Substitutions in a minibinder against a GIY-YIG domain-containing protein

The target is a GIY-YIG domain-containing protein from Hyphomonadaceae.

Target sequence: MSTCNWLGVEAVMLPVGQPLTPRQRHLLDGRGNYVMARVDGAGLNYALYTGIAEDLAERLLGDDHEKWPRAQEYGVTHVHVVRIDDGAQSRDLETVLRYHFAPPLQDQPRPLHATAFHAANRIGMRDVAIRALAAHAAAEATRRVGRPRPYVNALAGVR

Starting binder sequence: MTLEELKAKYKRLSKYLDELMEQFYDDDKTEEEKLEIDEEILRTIIKLYRTWAAMEAAEAAQQ

Here is the predicted structure of the unmutated complex.
């Protein structure tokens, strides 16, 4: 199974619109976090929307998720998933991912720096968050003014 | 700066960051005060990252 990395958390990449293997399907039997993503021909991941569910299968395998139409417009190819049984940890990880990836389909404003850092501390991601937030701020400062921001799903080159 | 001095700076900044986090969640803060603290939190995180990078460079130079 293909995987990707969310700030040190390994997520499984599930293609949209294809039958799941029994092993892939089993991953959806429980609580966790997900990212609707576009994976391009070079293998780069672009986060379109991040969420949580008490039952990943119920949330993701139907066609009634309210973000699917917009995600399809943005070229969604995969849903990346992580099983997290603890609801508080799942909510904290979502806050961190909303902050760091800033997916274009989120309805709510990006969390404040303090809010994201607090969530990262509670789930043991303090040092990774320090490096990721600083690298993100530096990248924002060098981005060309007036050009659309590309959708990027990774901490490529952060170290 | 020496590696030991950089490590001490990192520890000092990390303690300062914890103090800022306590201030941010203090019920006595106005919304404007929270936003100012939030910006100082980011500035402190950037300093921590720069100090960490300098520590990595100093460690590499010892090898």
């Amino acid at each position: 199974m293909s995987t990707c990395n969310w700030l040190g958390v390994e997520a499984v990449m599930l293609p949209v619109g294809q039958p799941l293997t029994p092993r892939q399907r089993h991953l959806l039997d429980g609580r966790g976090n997900y990212v609707m993503a576009r994976v391009d021909g070079a293998g780069l991941n672009y986060a379109l929307y991040t969420g949580i569910a008490e039952d990943l299968a119920e949330r993701l395998l139907g066609d009634d998720h309210e973000k699917w139409p917009r995600a399809q417009e943005y070229g969604v190819t995969h849903v990346h998933v992580v099983r997290i049984d603890d609801g508080a940890q799942s909510r904290d990880l979502e806050t961190v991912l909303r902050y760091h990836f800033a997916p274009p389909l989120q309805d709510q404003p990006r969390p404040l720096h303090a809010t994201a850092f607090h969530a990262a501390n509670r789930i043991g991601m303090r040092d990774v968050a320090i490096r990721a937030l600083a690298a993100h701020a530096a990248a924002e400062a060098t981005r060309r003014v007036g050009r659309p921001r590309p959708y990027v799903n990774a901490l490529a080159g952060v170290r | 700066m020496t590696l030991e001095e950089l490590k001490a700076k990192y520890k000092r900044l990390s303690k300062y960051l914890d103090e800022l986090m306590e201030q941010f969640y203090d019920d006595d803060k106005t919304e404007e005060e929270k936003l100012e603290i939030d910006e100082e939190i980011l500035r402190t995180i950037i300093k921590l990252y720069r100090t960490w990078a300098a520590m990595e460079a100093a460690e590499a130079a010892q090898q």

All structures and effects on binding are computational predictions, not measurements.

Design 1. The starting binder, as the first incumbent, receives S14->E in helix 1 and L48->F in helix 2, and the result is predicted to bind much more weakly. Binder S14 hydrogen-bonds to target R126 through both its backbone and its side chain, whereas E14 only grazes that arginine despite its complementary charge. F48 rests against target I130, as the leucine does. The lost hydrogen bonds are the more visible explanation, although the larger ring may also contribute. Neither substitution is kept.

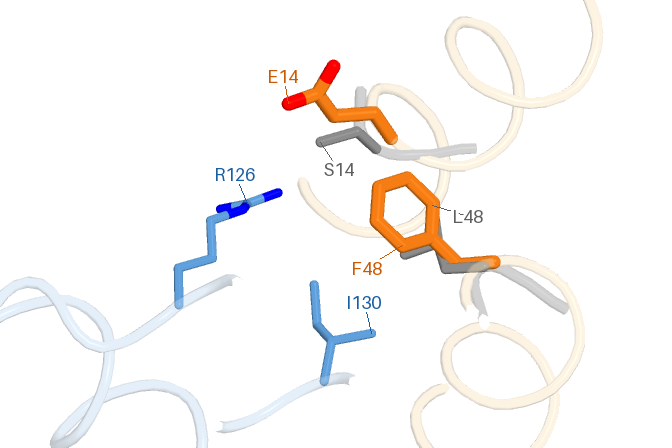
S14->E and L48->F near target R126 and I130, with old side chains in gray, new ones in orange and target residues in blue. In every panel, a dashed line is a polar contact in that particular model; a bond that most other predictions lack is treated as absent in the text.

Design 2. With the single substitution L42->I in helix 2, the binder is predicted to bind more tightly. The leucine contacts target H113 and A137; the isoleucine keeps these partners and also reaches target L133. Nearby, binder I46 gains contact with target A137. Because the two side chains are isomers, the benefit probably comes from shape, with branching nearer the backbone fitting this largely nonpolar patch better. This design becomes the incumbent.

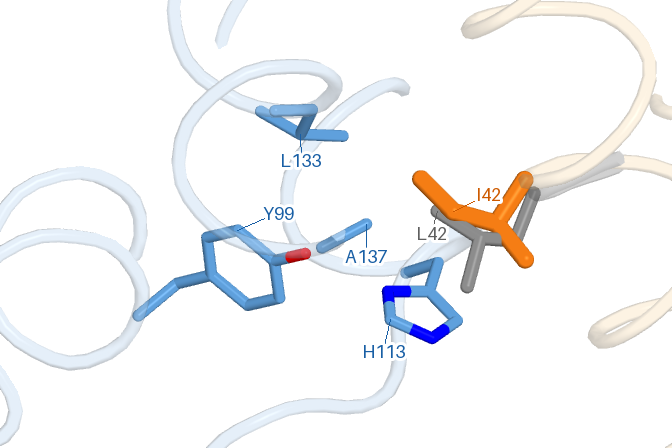
L42->I with target Y99, H113, L133 and A137.

Design 3. D18->E in helix 1 is paired with L48->D in helix 2, and predicted binding is far weaker. Binder D18 forms a salt bridge with target R126, but the longer glutamate finds no stable partner, so negative charge alone appears insufficient. D48 scarcely reaches target I130, a hydrophobic neighbor poorly suited to a carboxylate. Binder S14 also loses its hydrogen bonds to R126, and binder I42 parts from target L133. The incumbent is unchanged.

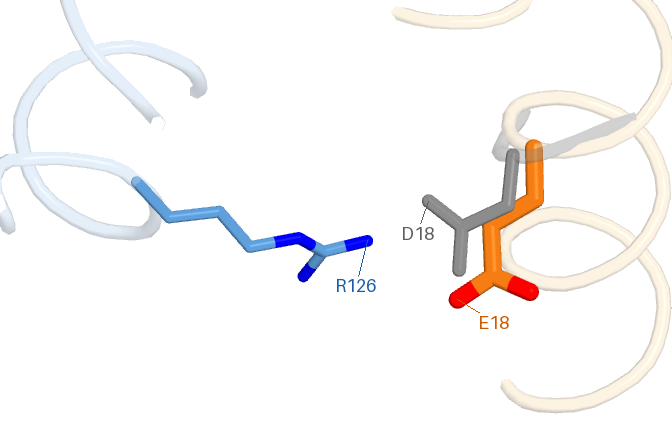
D18->E beside target R126.

Design 4. A design carrying I45->L and L48->M, both in helix 2, is predicted to bind much more weakly than the incumbent. Binder I45 lies among target F117, I130, L133 and A134, of which the leucine retains only F117 and I130. M48 still meets I130. Binder Y49 picks up target A135, but the S14 backbone bond to target R126 and the I42 contact with target L133 disappear. Less complete filling of the hydrophobic surface around position 45 is a plausible cause, though the methionine cannot be excluded. Both substitutions are dropped.

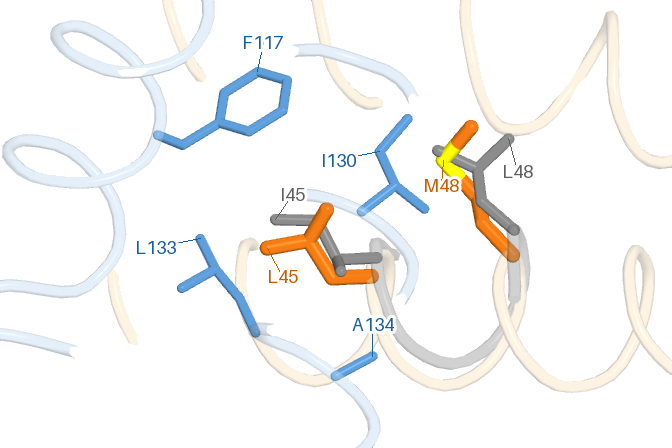
I45->L and L48->M among target F117, I130, L133 and A134.

Design 5. Y25->F in helix 1 and I46->V in helix 2 together give tighter predicted binding. F25 lies against target H118 just as the tyrosine does, suggesting that the hydroxyl is dispensable. The smaller V46 keeps target A134 and gives up A137, while binder D38 gains a hydrogen bond to target H113. That bond may help, but the gain cannot be assigned to either substitution alone. Both join L42->I in the new incumbent.

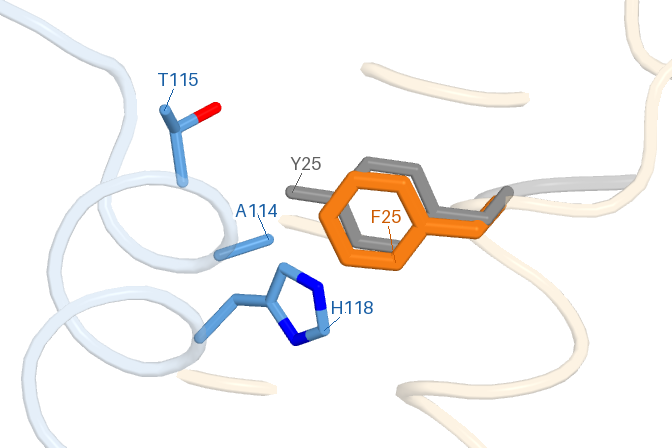
Y25->F with target A114, T115 and H118.

Design 6. When L17->G in helix 1 is combined with E39->H in helix 2, the binder is predicted to bind far more weakly. Binder L17 leans on the ring of target F117, a contact that glycine does not maintain. E39 only brushes target H113, and H39 has no lasting partner. The recently gained bond from binder D38 to H113 is also lost. Glycine probably costs both nonpolar contact and helix stability, although its effect is not isolated. The incumbent stands.

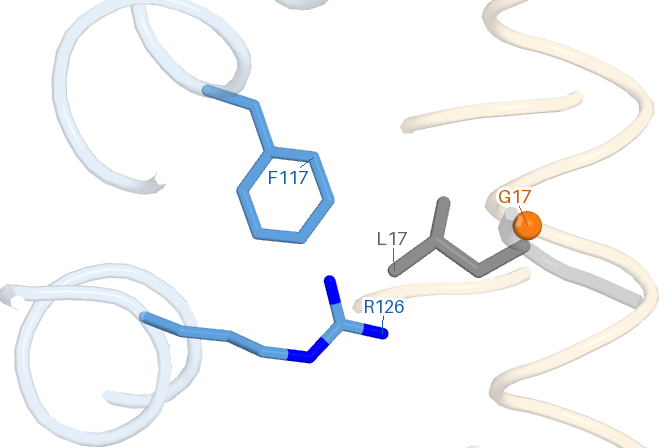
L17->G near target F117 and R126.

Design 7. The helix 2 substitutions I41->Y and Y49->S sharply weaken predicted binding. In the incumbent, binder I41 sits against target A114, and binder Y49 lies along target R131 and A134. The variant cannot be placed reliably on the target, so its contacts are unknown. A tyrosine may be too bulky for the space beside A114, and a serine may be too short to replace the ring at position 49. Neither is carried forward.

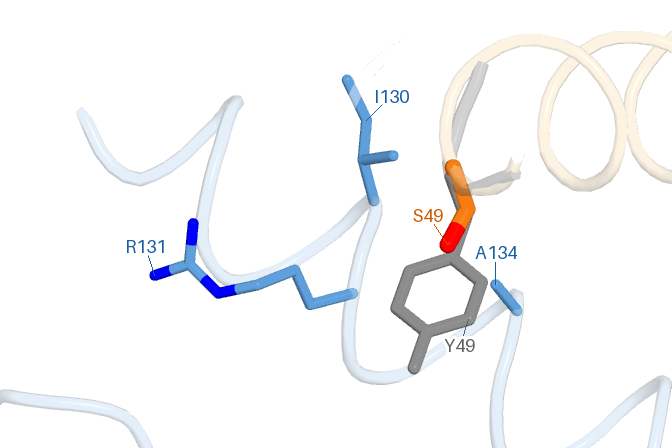
Y49->S with target I130, R131 and A134.

Design 8. With L17->P in helix 1 and I45->A in helix 2, the design is predicted to bind much more weakly. Both original side chains touch target F117, and I45 also meets target I130, L133 and A134. No dependable bound arrangement emerges, leaving only general chemistry as a guide: proline tends to disrupt a helix, and alanine removes most of a central hydrophobic side chain. The incumbent is retained.

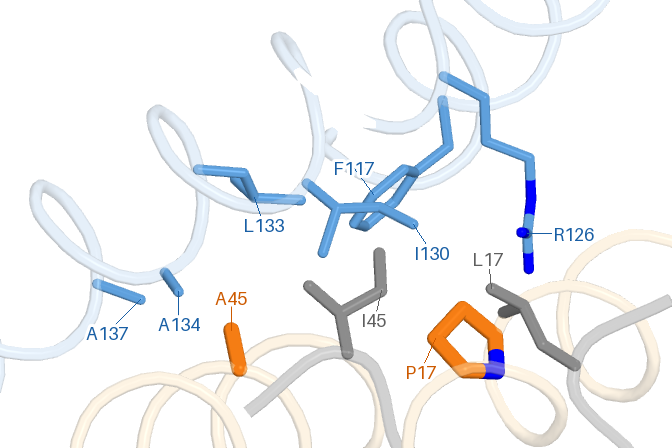
L17->P and I45->A with target F117, R126, I130, L133, A134 and A137.

Design 9. L17->V in helix 1 and I41->V in helix 2 yield a design that is predicted to bind more tightly. Each valine preserves its predecessor's contact, V17 with target F117 and V41 with target A114, while binder V46 no longer meets target A134. These contacts do not explain the improvement, although slightly smaller nonpolar side chains might let the helices settle more comfortably. Both substitutions pass into the incumbent, alongside Y25->F, L42->I and I46->V.

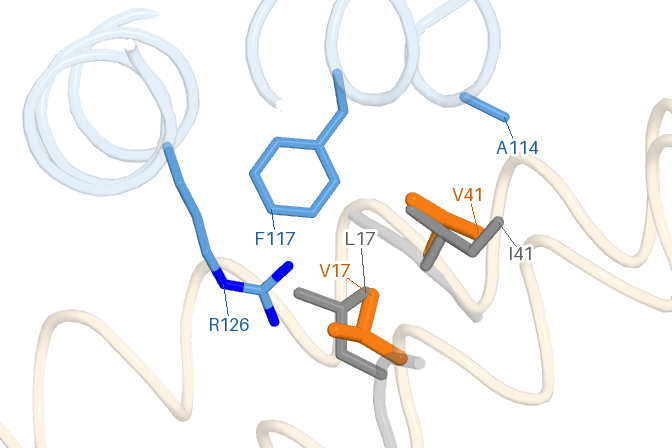
L17->V and I41->V near target A114, F117 and R126.

Design 10. Combining F24->L in helix 1 with D38->E in helix 2 makes predicted binding much weaker. Binder F24 covers target L112, a loop residue, and A114 in the adjoining helix. Binder D38 contacts target L112 and H113 and hydrogen-bonds to the backbone of H113 and A114. The variant's position on the target is too uncertain for new contacts to be read. The extra methylene of glutamate may misalign those backbone bonds, and leucine may cover less surface than the ring. The pair is discarded.

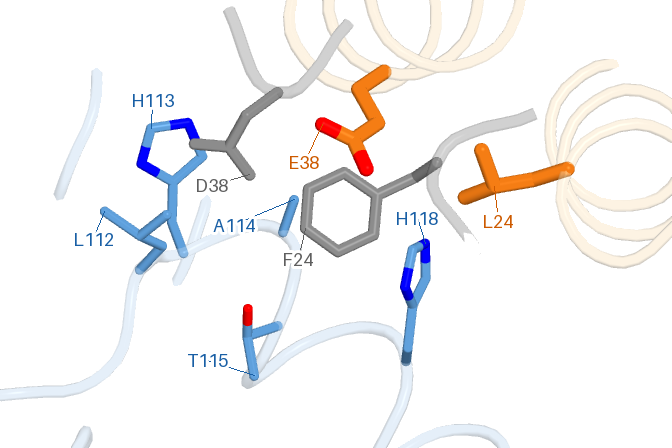
F24->L and D38->E with target L112, H113, A114, T115 and H118.

Design 11. Helix 1 receives D18->W and F25->Q, and the binder is predicted to bind far more weakly. W18 contacts target N121 in place of the salt bridge to target R126, while Q25 remains against target H118. Binder S14 loses its hydrogen bonds to R126, and V17 separates from target F117. New contacts appear, namely a backbone hydrogen bond from binder M21 to H118 and packing of binder I45 and Y49 against target A134 and A135, respectively. They apparently do not compensate for the losses, and the incumbent stays.

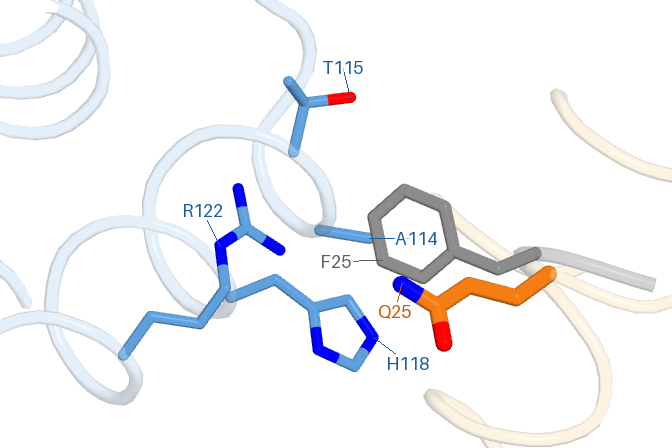
F25->Q with target A114, T115, H118 and R122.

Design 12. M21->K alone, in helix 1, leaves predicted binding essentially unchanged. Like the methionine, the lysine lies against target F117 and H118, presumably using its long aliphatic stem. It adds a hydrogen bond to H118 but also brings a positive charge close to target R126, and these effects may roughly cancel. The incumbent keeps M21.

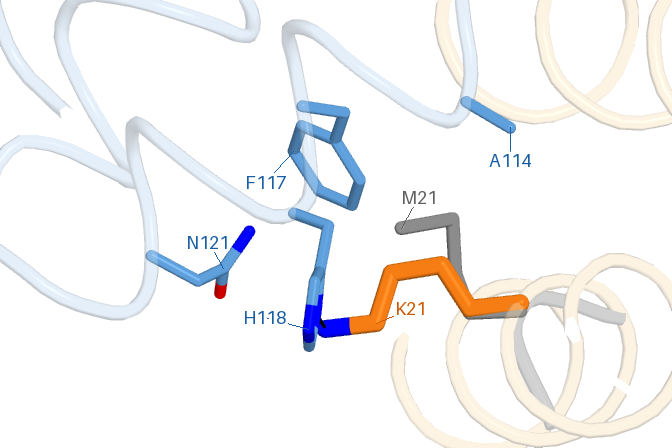
M21->K among target A114, F117, H118 and N121.

Design 13. The design with D18->Q in helix 1 and I42->D in helix 2 is predicted to bind much more weakly. Neutral Q18 forfeits the salt bridge to target R126 without finding another steady partner, and binder S14 loses its side-chain bond to that arginine. D42 retains target H113 but not L133 or A137, consistent with a charged group being ill suited to a nonpolar patch. Added contacts from binder V41 to target H113 and from I45 to target A134 seem insufficient to offset this. Neither substitution is adopted.

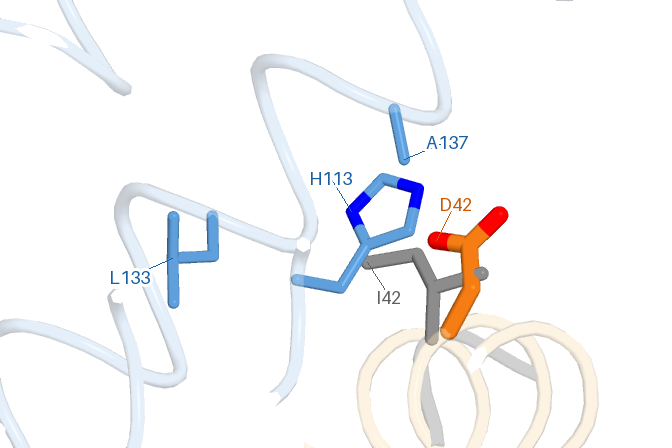
I42->D with target H113, L133 and A137.

Design 14. After L35->R and V41->L, both in helix 2, predicted binding is far weaker. Binder L35 makes a hydrophobic contact with target L112, whereas the arginine has no persistent partner, and binder D38 also loses its packing against L112. L41 still meets target A114. A loosened hold on the target loop is a likely explanation, although leucine could also fit position 41 less well than valine. The incumbent remains in place.

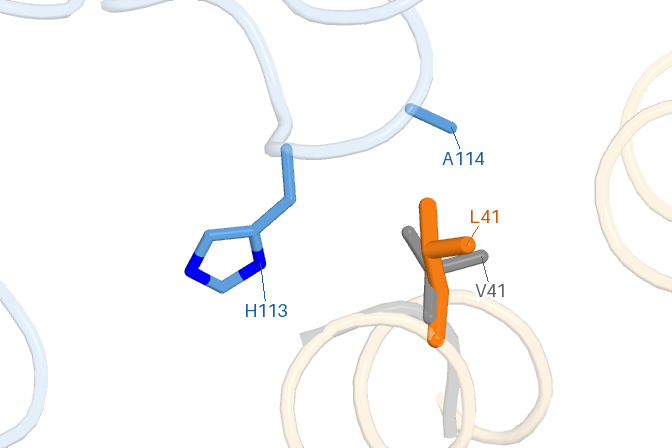
V41->L beside target H113 and A114.

Design 15. Introducing I42->Q and L48->Y into helix 2 gives a binder predicted to bind much more weakly. Q42 stays against target H113 and A137 and adds a hydrogen bond to H113, but it loses target L133. Y48 keeps the contact with target I130, while binder V41 and I45 gain target H113 and A134, respectively. The contacts account poorly for so large a drop; partial burial of a polar amide or the bulk of the tyrosine may be responsible. Both substitutions are set aside.

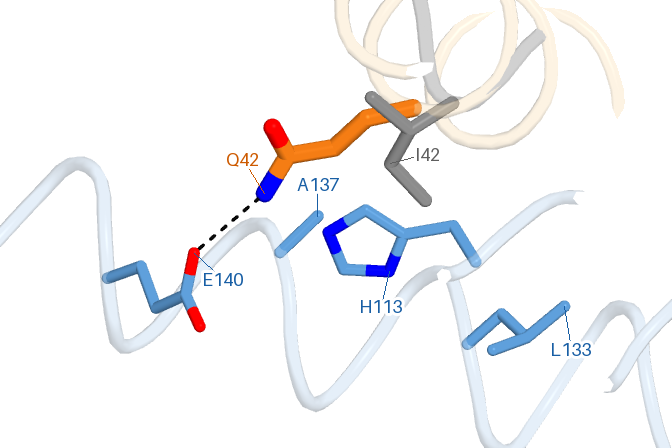
I42->Q with target H113, L133, A137 and E140.

Design 16. V17->N in helix 1, together with I42->V in helix 2, greatly weakens predicted binding. The polar N17 hardly reaches target F117, against which the valine sits. V42 keeps target H113 but loses L133 and A137, suggesting that branching without the length of isoleucine is not enough to span this patch. The hydrogen bonds from binder S14 to target R126 also vanish. Either substitution could account for the result, and neither is kept.

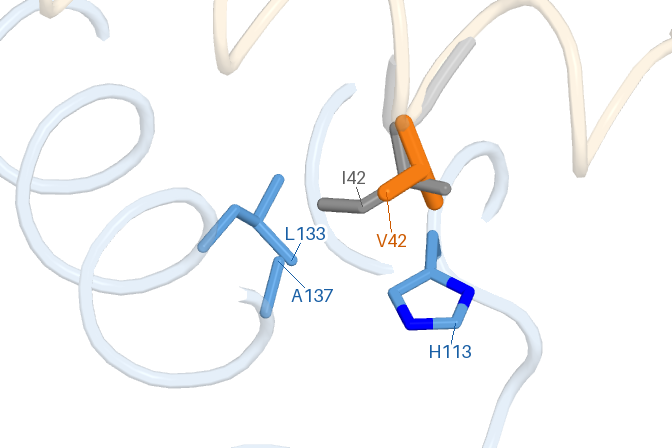
I42->V with target H113, L133 and A137.

The best design overall is design 9, which carries L17->V, Y25->F, I41->V, L42->I and I46->V. It is predicted to bind much more tightly than the starting binder, and its interface is modelled with confidence.

Final binder sequence: MTLEELKAKYKRLSKYVDELMEQFFDDDKTEEEKLEIDEEVIRTIVKLYRTWAAMEAAEAAQQ

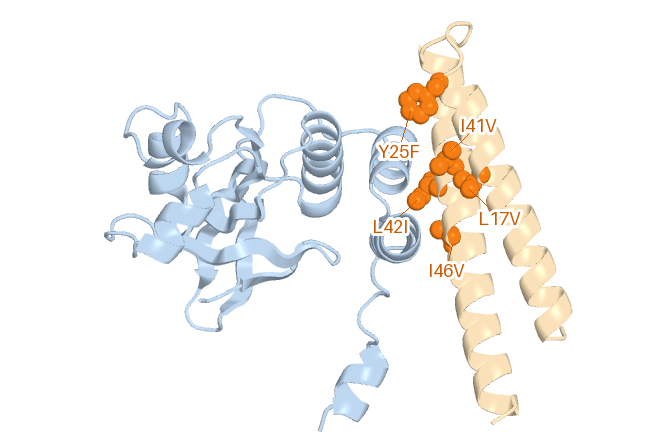
The final complex, with the target in pale blue, the binder in pale orange and side chains that differ from the start as orange spheres.

For this target, the predictions favor a closely fitted hydrophobic face with short polar side chains at its edges. In binder helix 2, I42 spans target H113, L133 and A137, and I45 meets target F117, I130 and L133; isoleucine at 42 is the only improvement shown in isolation. Valines at binder positions 17 and 41 suit target F117 and A114. Around this core, binder F24 and L35 cover target L112, M21 and F25 meet target H118, L48 meets target I130, and Y49 and W52 lie along target R131. The polar anchors are binder S14 and D18 at target R126, and binder D38 at the backbone of target H113 and A114. Position 21 also tolerates lysine.

The predictions disfavor designs that lengthen these anchors, put glycine, proline or polar residues in the core, enlarge position 41, shorten 42, or replace L35, I45 or L48. These cautions come from paired substitutions, so each is tentative for any one position. What fares best is a small adjustment of nonpolar shape that leaves the polar anchors intact.